The starting design is a 122-residue nanobody directed at ArsD, the arsenical resistance operon trans-acting repressor from Eubacterium.

Target sequence: MKDETKFEIYEPARMTNEQKEQLRKITPLLDALIERDYSISIFNFATDEEEFLDHPIIGQALIMEGEGLLPITLINGEVKRMGTFPNNAEIGEWLQLNSEELLDILKVFREESGVGCSCGTCC

Starting nanobody: QVQLQESGGGLVQAGGSLRLSCAASGTTISINSMGWYRQAPGKERELVAGITTGGGTRYADSVKGRFTISRDNAKNTVYLQMNSLKPEDTAVYYCAVVLWAGGSERIIPLYWGQGTQVTVSS

Residues are numbered sequentially along each chain, not by an antibody scheme. All structures and effects on binding are computed estimates, untested by experiment.

The nanobody sits across a helical stretch and a strand of ArsD, mostly through CDR3. On the helical side, its L110 rests against target I57, Q60 and A61 and makes a backbone hydrogen bond to Q60. Its Y111 lies against target P56 and Q60 and hydrogen-bonds to the P56 backbone. Binder R106 forms a salt bridge with target E65, and binder I108 meets the target loop residue L69.

On the strand side, binder L99 covers target V79 and M82, and binder A101 touches target R81. From CDR1, I31 leans on target G77 and E78, while T53 in CDR2 hydrogen-bonds to E78. Each design below is made from the best so far, the incumbent, and compared with it.

## Design 1: position 109

P109→H brings a large predicted decrease in binding. Binder P109 only grazes target M64, yet the histidine variant cannot be placed reliably. So little contact hardly explains the loss. Proline restricts the backbone, so it may hold the neighboring L110 and Y111 in position.

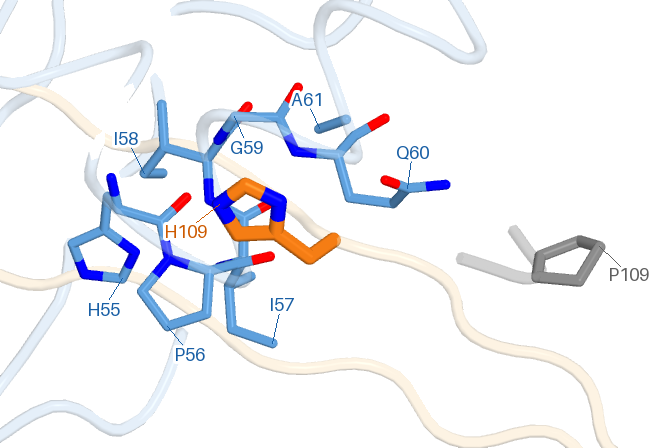
P109→H laid onto the earlier pose near target residues H55 to A61, with the old side chain gray, the new one orange and the target's residues blue. The close-ups each come from a single predicted structure, whose polar contacts are dashed; a bond that most other predictions lack is treated as absent in the text.

## Design 2: positions 31 and 101

Modelled with the target, I31→G/A101→Y appears a much weaker binder, with no dependable pose. Glycine removes the side chain that leans on target G77 and E78, while tyrosine puts a large ring where alanine meets target R81. Lost contact, crowding or both could be responsible.

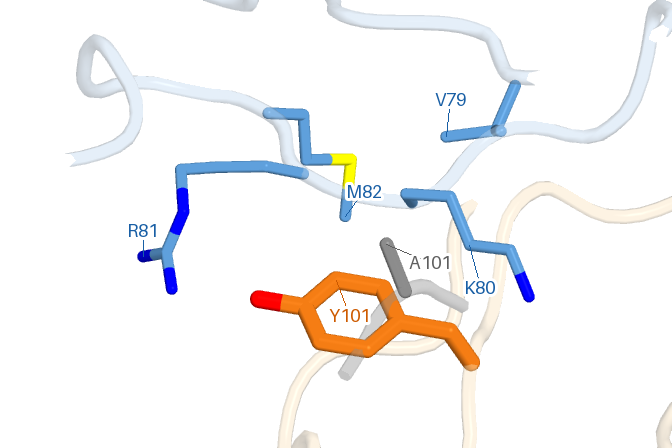
A101→Y with target V79, K80, R81 and M82.

## Design 3: position 54

G54→D is a predicted improvement and becomes the incumbent. Neither glycine nor aspartate holds a steady contact with ArsD, so the contacts do not explain the gain. An indirect effect on CDR2, which carries T53, is one possibility.

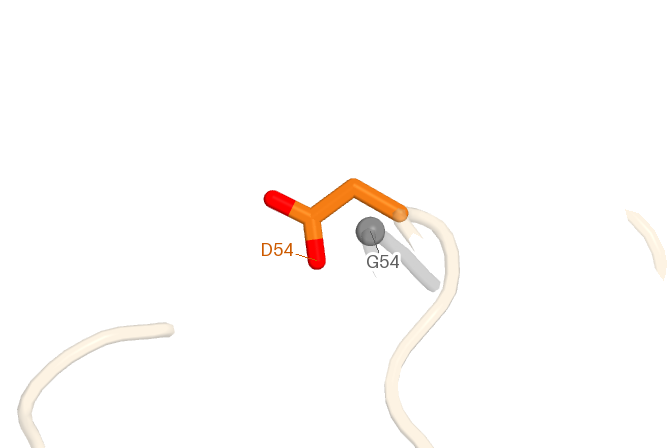
G54→D, with no target residue close enough to be drawn.

## Design 4: position 111

With Y111→N, the complex is predicted to be far looser than the incumbent's, and its arrangement becomes uncertain. Tyrosine offers a broad ring to target P56 and Q60 along with a hydrogen bond to the P56 backbone. Asparagine can hydrogen-bond too, but probably lacks the reach and surface to do both jobs.

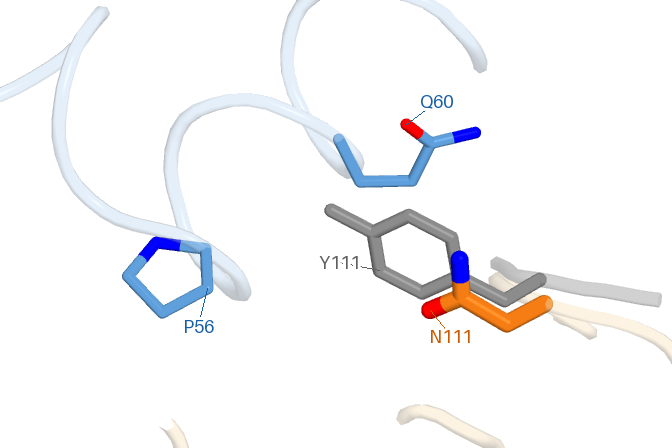
Y111→N with target P56 and Q60.

## Design 5: position 101

A101→P increases predicted binding, and this design takes over as the incumbent. In the previous incumbent, alanine lies along target V79, K80 and R81. Proline keeps those contacts and adds target M82, which binder I108 now reaches as well. Its compact ring plausibly fills more space against the strand while steadying CDR3.

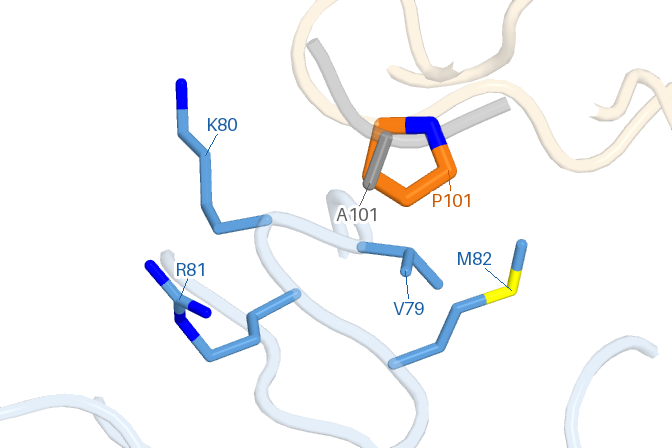
A101→P with target V79, K80, R81 and M82.

## Design 6: position 98

The V98→I variant seems about the same as a binder in the model, so the incumbent stays. Neither side chain makes a lasting contact with ArsD, and this modest enlargement appears to be tolerated without adding anything.

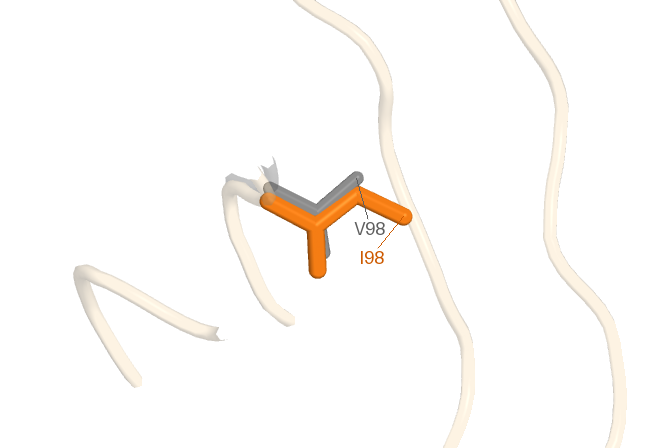
V98→I, with no target residue near enough to show.

## Design 7: positions 101 and 111

P101→N/Y111→H is a large predicted step back from the incumbent. The swaps disturb both sides of the interface, replacing the proline along target V79 to M82 and the tyrosine at target P56 and Q60 with more polar residues. No reliable pose emerges, and their shares of the loss cannot be separated.

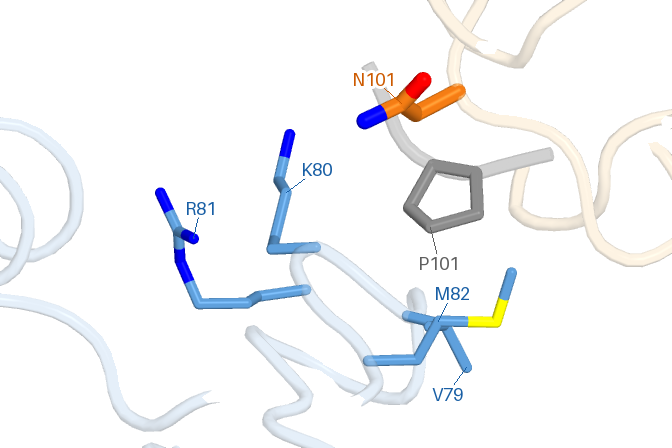
P101→N laid onto the earlier pose beside target V79, K80, R81 and M82.

## Design 8: position 101

The complex bearing P101→G is expected to be much looser. Where proline sits against target V79 through M82, glycine only brushes K80 and M82, and binder I108 loses its contact with M82. Having no side chain and a freer backbone probably costs both fit and loop stability.

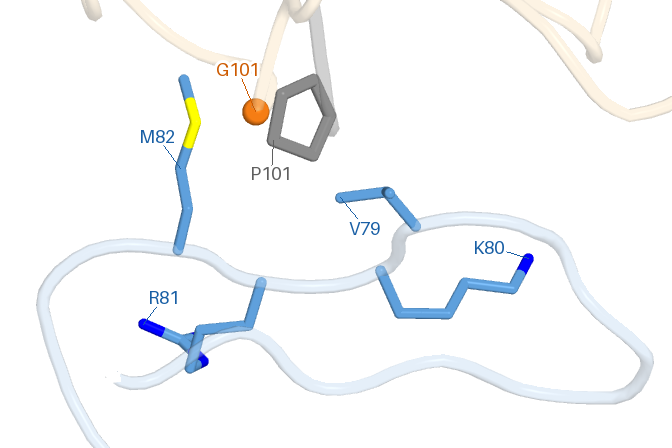
P101→G with target V79, K80, R81 and M82.

## Design 9: position 106

Predicted binding falls sharply with R106→Y. Arginine's long, positively charged side chain pairs with target E65, and neutral tyrosine cannot form that salt bridge. The variant has no trustworthy placement, which suggests that the charge pair helps anchor the loop, although the ring may also fit poorly.

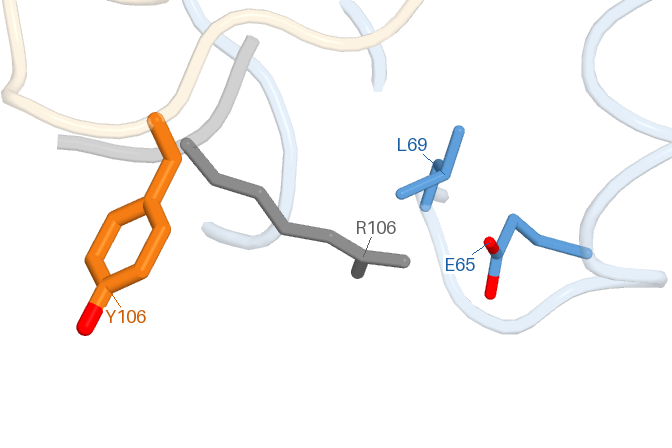
R106→Y laid onto the earlier pose beside target E65 and L69.

## Design 10: positions 109 and 111

P109→V/Y111→S looks a far weaker binder in the model, and its position on ArsD is unresolved. Valine replaces the proline that skims target M64, and serine is too small to cover target P56 and Q60 as tyrosine does. Both positions have already proved sensitive to single swaps, so either could account for this.

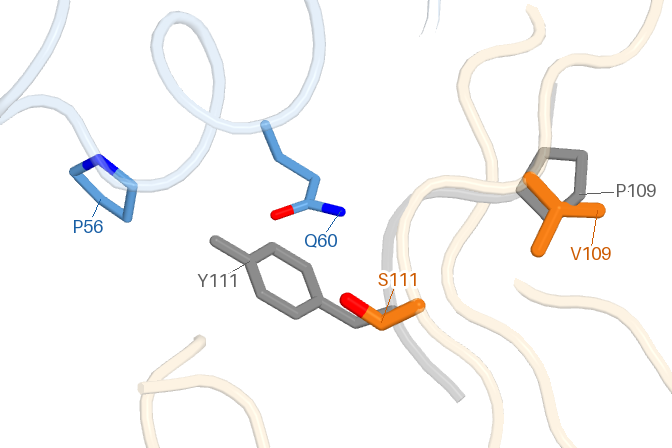
P109→V/Y111→S with target P56 and Q60.

## Design 11: positions 97 and 108

V97→L/I108→V improves on the incumbent in predicted binding and replaces it. Binder V97 scarcely reaches target I57, whereas the longer leucine settles against it. At 108, the shorter valine keeps target L69 but gives up M82. Better hydrophobic contact with I57 is a plausible reason for the gain, but neither swap is tested alone.

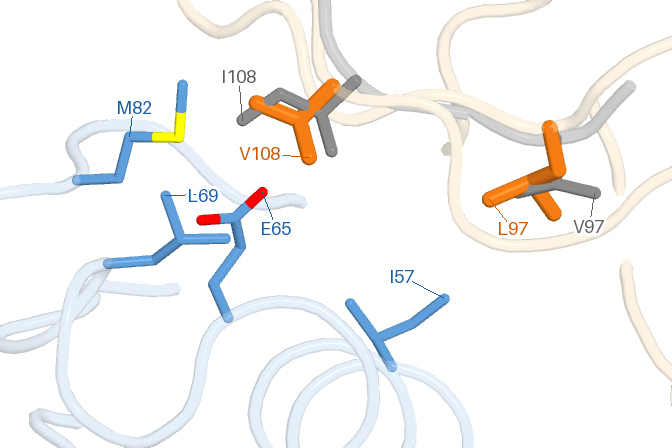
V97→L/I108→V with target I57, E65, L69 and M82.

## Design 12: positions 104 and 110

S104→L/L110→F gives a complex predicted to be far looser, without a credible pose. Binder S104 has only a glancing contact with target M82, while L110 fits against target I57, Q60 and A61. Both swaps add bulk. Phenylalanine may crowd the helix, but the leucine at 104 could also be at fault.

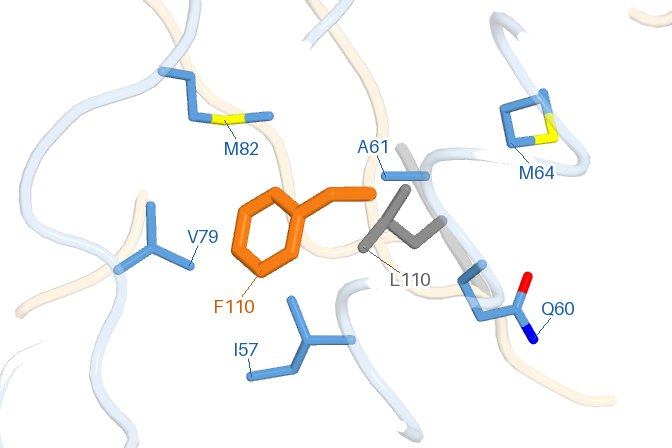
L110→F with target I57, Q60, A61, M64, V79 and M82.

## Design 13: positions 29 and 101

I29→L/P101→S decreases predicted binding. Binder position 29 has no steady contact with ArsD before or after. At 101, serine keeps only target R81 from proline's stretch of V79 to M82. That makes serine the likelier cause, though this pair alone cannot establish it.

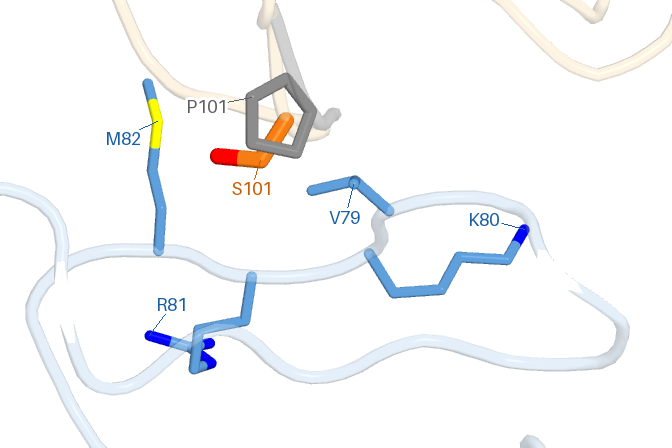
P101→S with target V79, K80, R81 and M82.

## Design 14: positions 99 and 110

As modelled, L99→N/L110→M is a much weaker binder that finds no convincing seat on the target. Asparagine brings a polar amide to the hydrophobic target residues V79 and M82. Methionine stays nonpolar, but is more flexible and differently shaped than the leucine against target I57, Q60 and A61. Either mismatch could contribute.

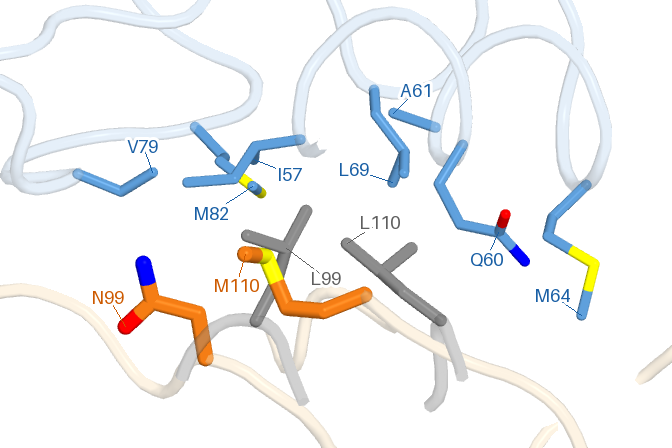
L99→N/L110→M with target I57, Q60, A61, M64, L69, V79 and M82.

## Design 15: positions 108 and 111

V108→Y/Y111→K falls far behind the incumbent in the predictions, and the pose is uncertain. Tyrosine may be too large for valine's place beside target L69. Lysine substitutes a flexible, charged chain for the ring over target P56 and Q60. Since losing Y111 is costly by itself, this says little about position 108.

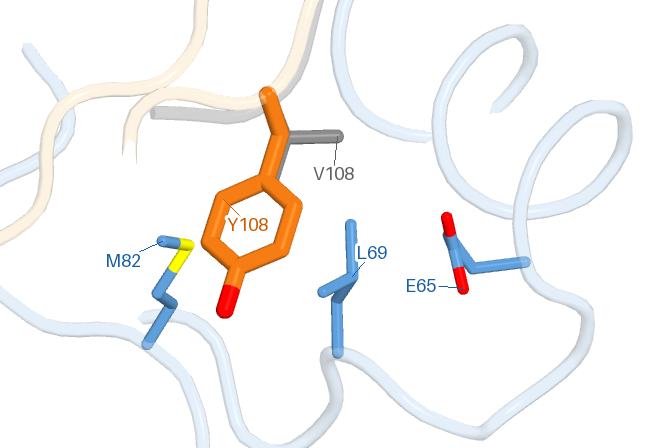
V108→Y laid onto the earlier pose beside target E65, L69 and M82.

## Design 16: position 101

With P101→S alone, the complex is predicted to be looser than the incumbent's. Serine now holds only target K80, rather than the R81 it meets in design 13, and again misses most of the strand that proline covers. This swap is therefore enough to lower predicted binding without I29→L.

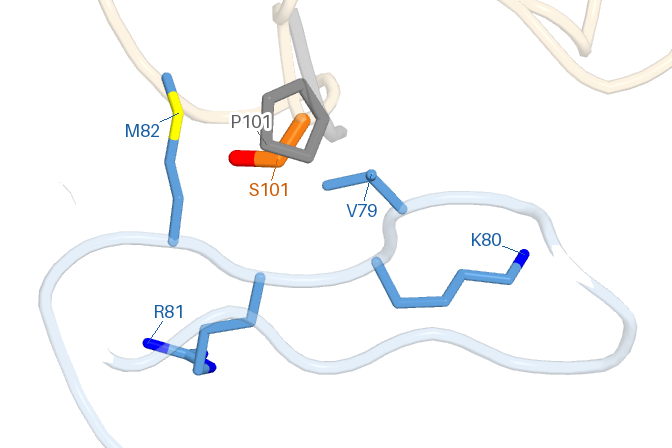
P101→S as a single swap, with target V79, K80, R81 and M82.

## What ArsD wants from a binder

The best design is design 11, which carries G54→D/V97→L/A101→P/I108→V. It is predicted to bind far better than the starting nanobody, with a confidently modelled interface.

Final nanobody: QVQLQESGGGLVQAGGSLRLSCAASGTTISINSMGWYRQAPGKERELVAGITTDGGTRYADSVKGRFTISRDNAKNTVYLQMNSLKPEDTAVYYCALVLWPGGSERIVPLYWGQGTQVTVSS

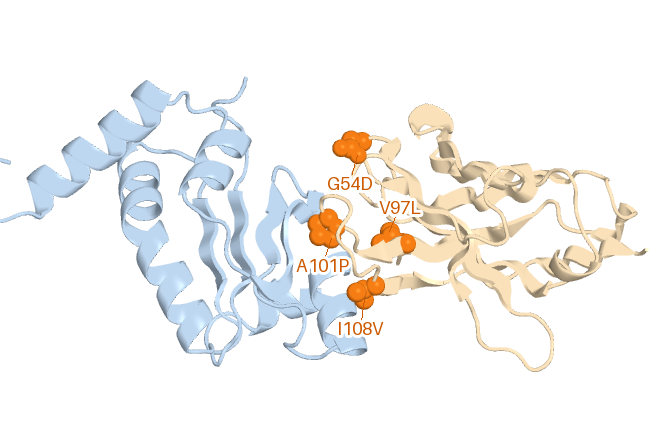
The whole final complex, with ArsD pale blue, the nanobody pale orange and the side chains of G54→D/V97→L/A101→P/I108→V as orange spheres.

The predictions favor a CDR3 that fits closely against both the helical stretch and the strand. The clearest evidence comes from single swaps. They support tyrosine at binder position 111 for target P56 and Q60, arginine at 106 for target E65, and proline at 101 along target V79 to M82. Proline at 109 and aspartate at 54 are also favored, for reasons that direct contact does not explain.

Around these, the models favor medium-sized aliphatic side chains: binder L97 at target I57, L99 at V79 and M82, V108 at L69, and L110 at I57, Q60 and A61. Binder I31 contacts target G77 and E78, and T53 supplies a hydrogen bond to E78. These preferences are less certain, because those positions change only in pairs and T53 never changes.

The predictions argue against replacing the Y111 ring with a smaller polar or charged side chain, removing the charge at 106, or trading the proline at 101 for glycine or serine. New aromatic bulk in CDR3 also deserves caution, since every design that introduces it is predicted to bind much more weakly.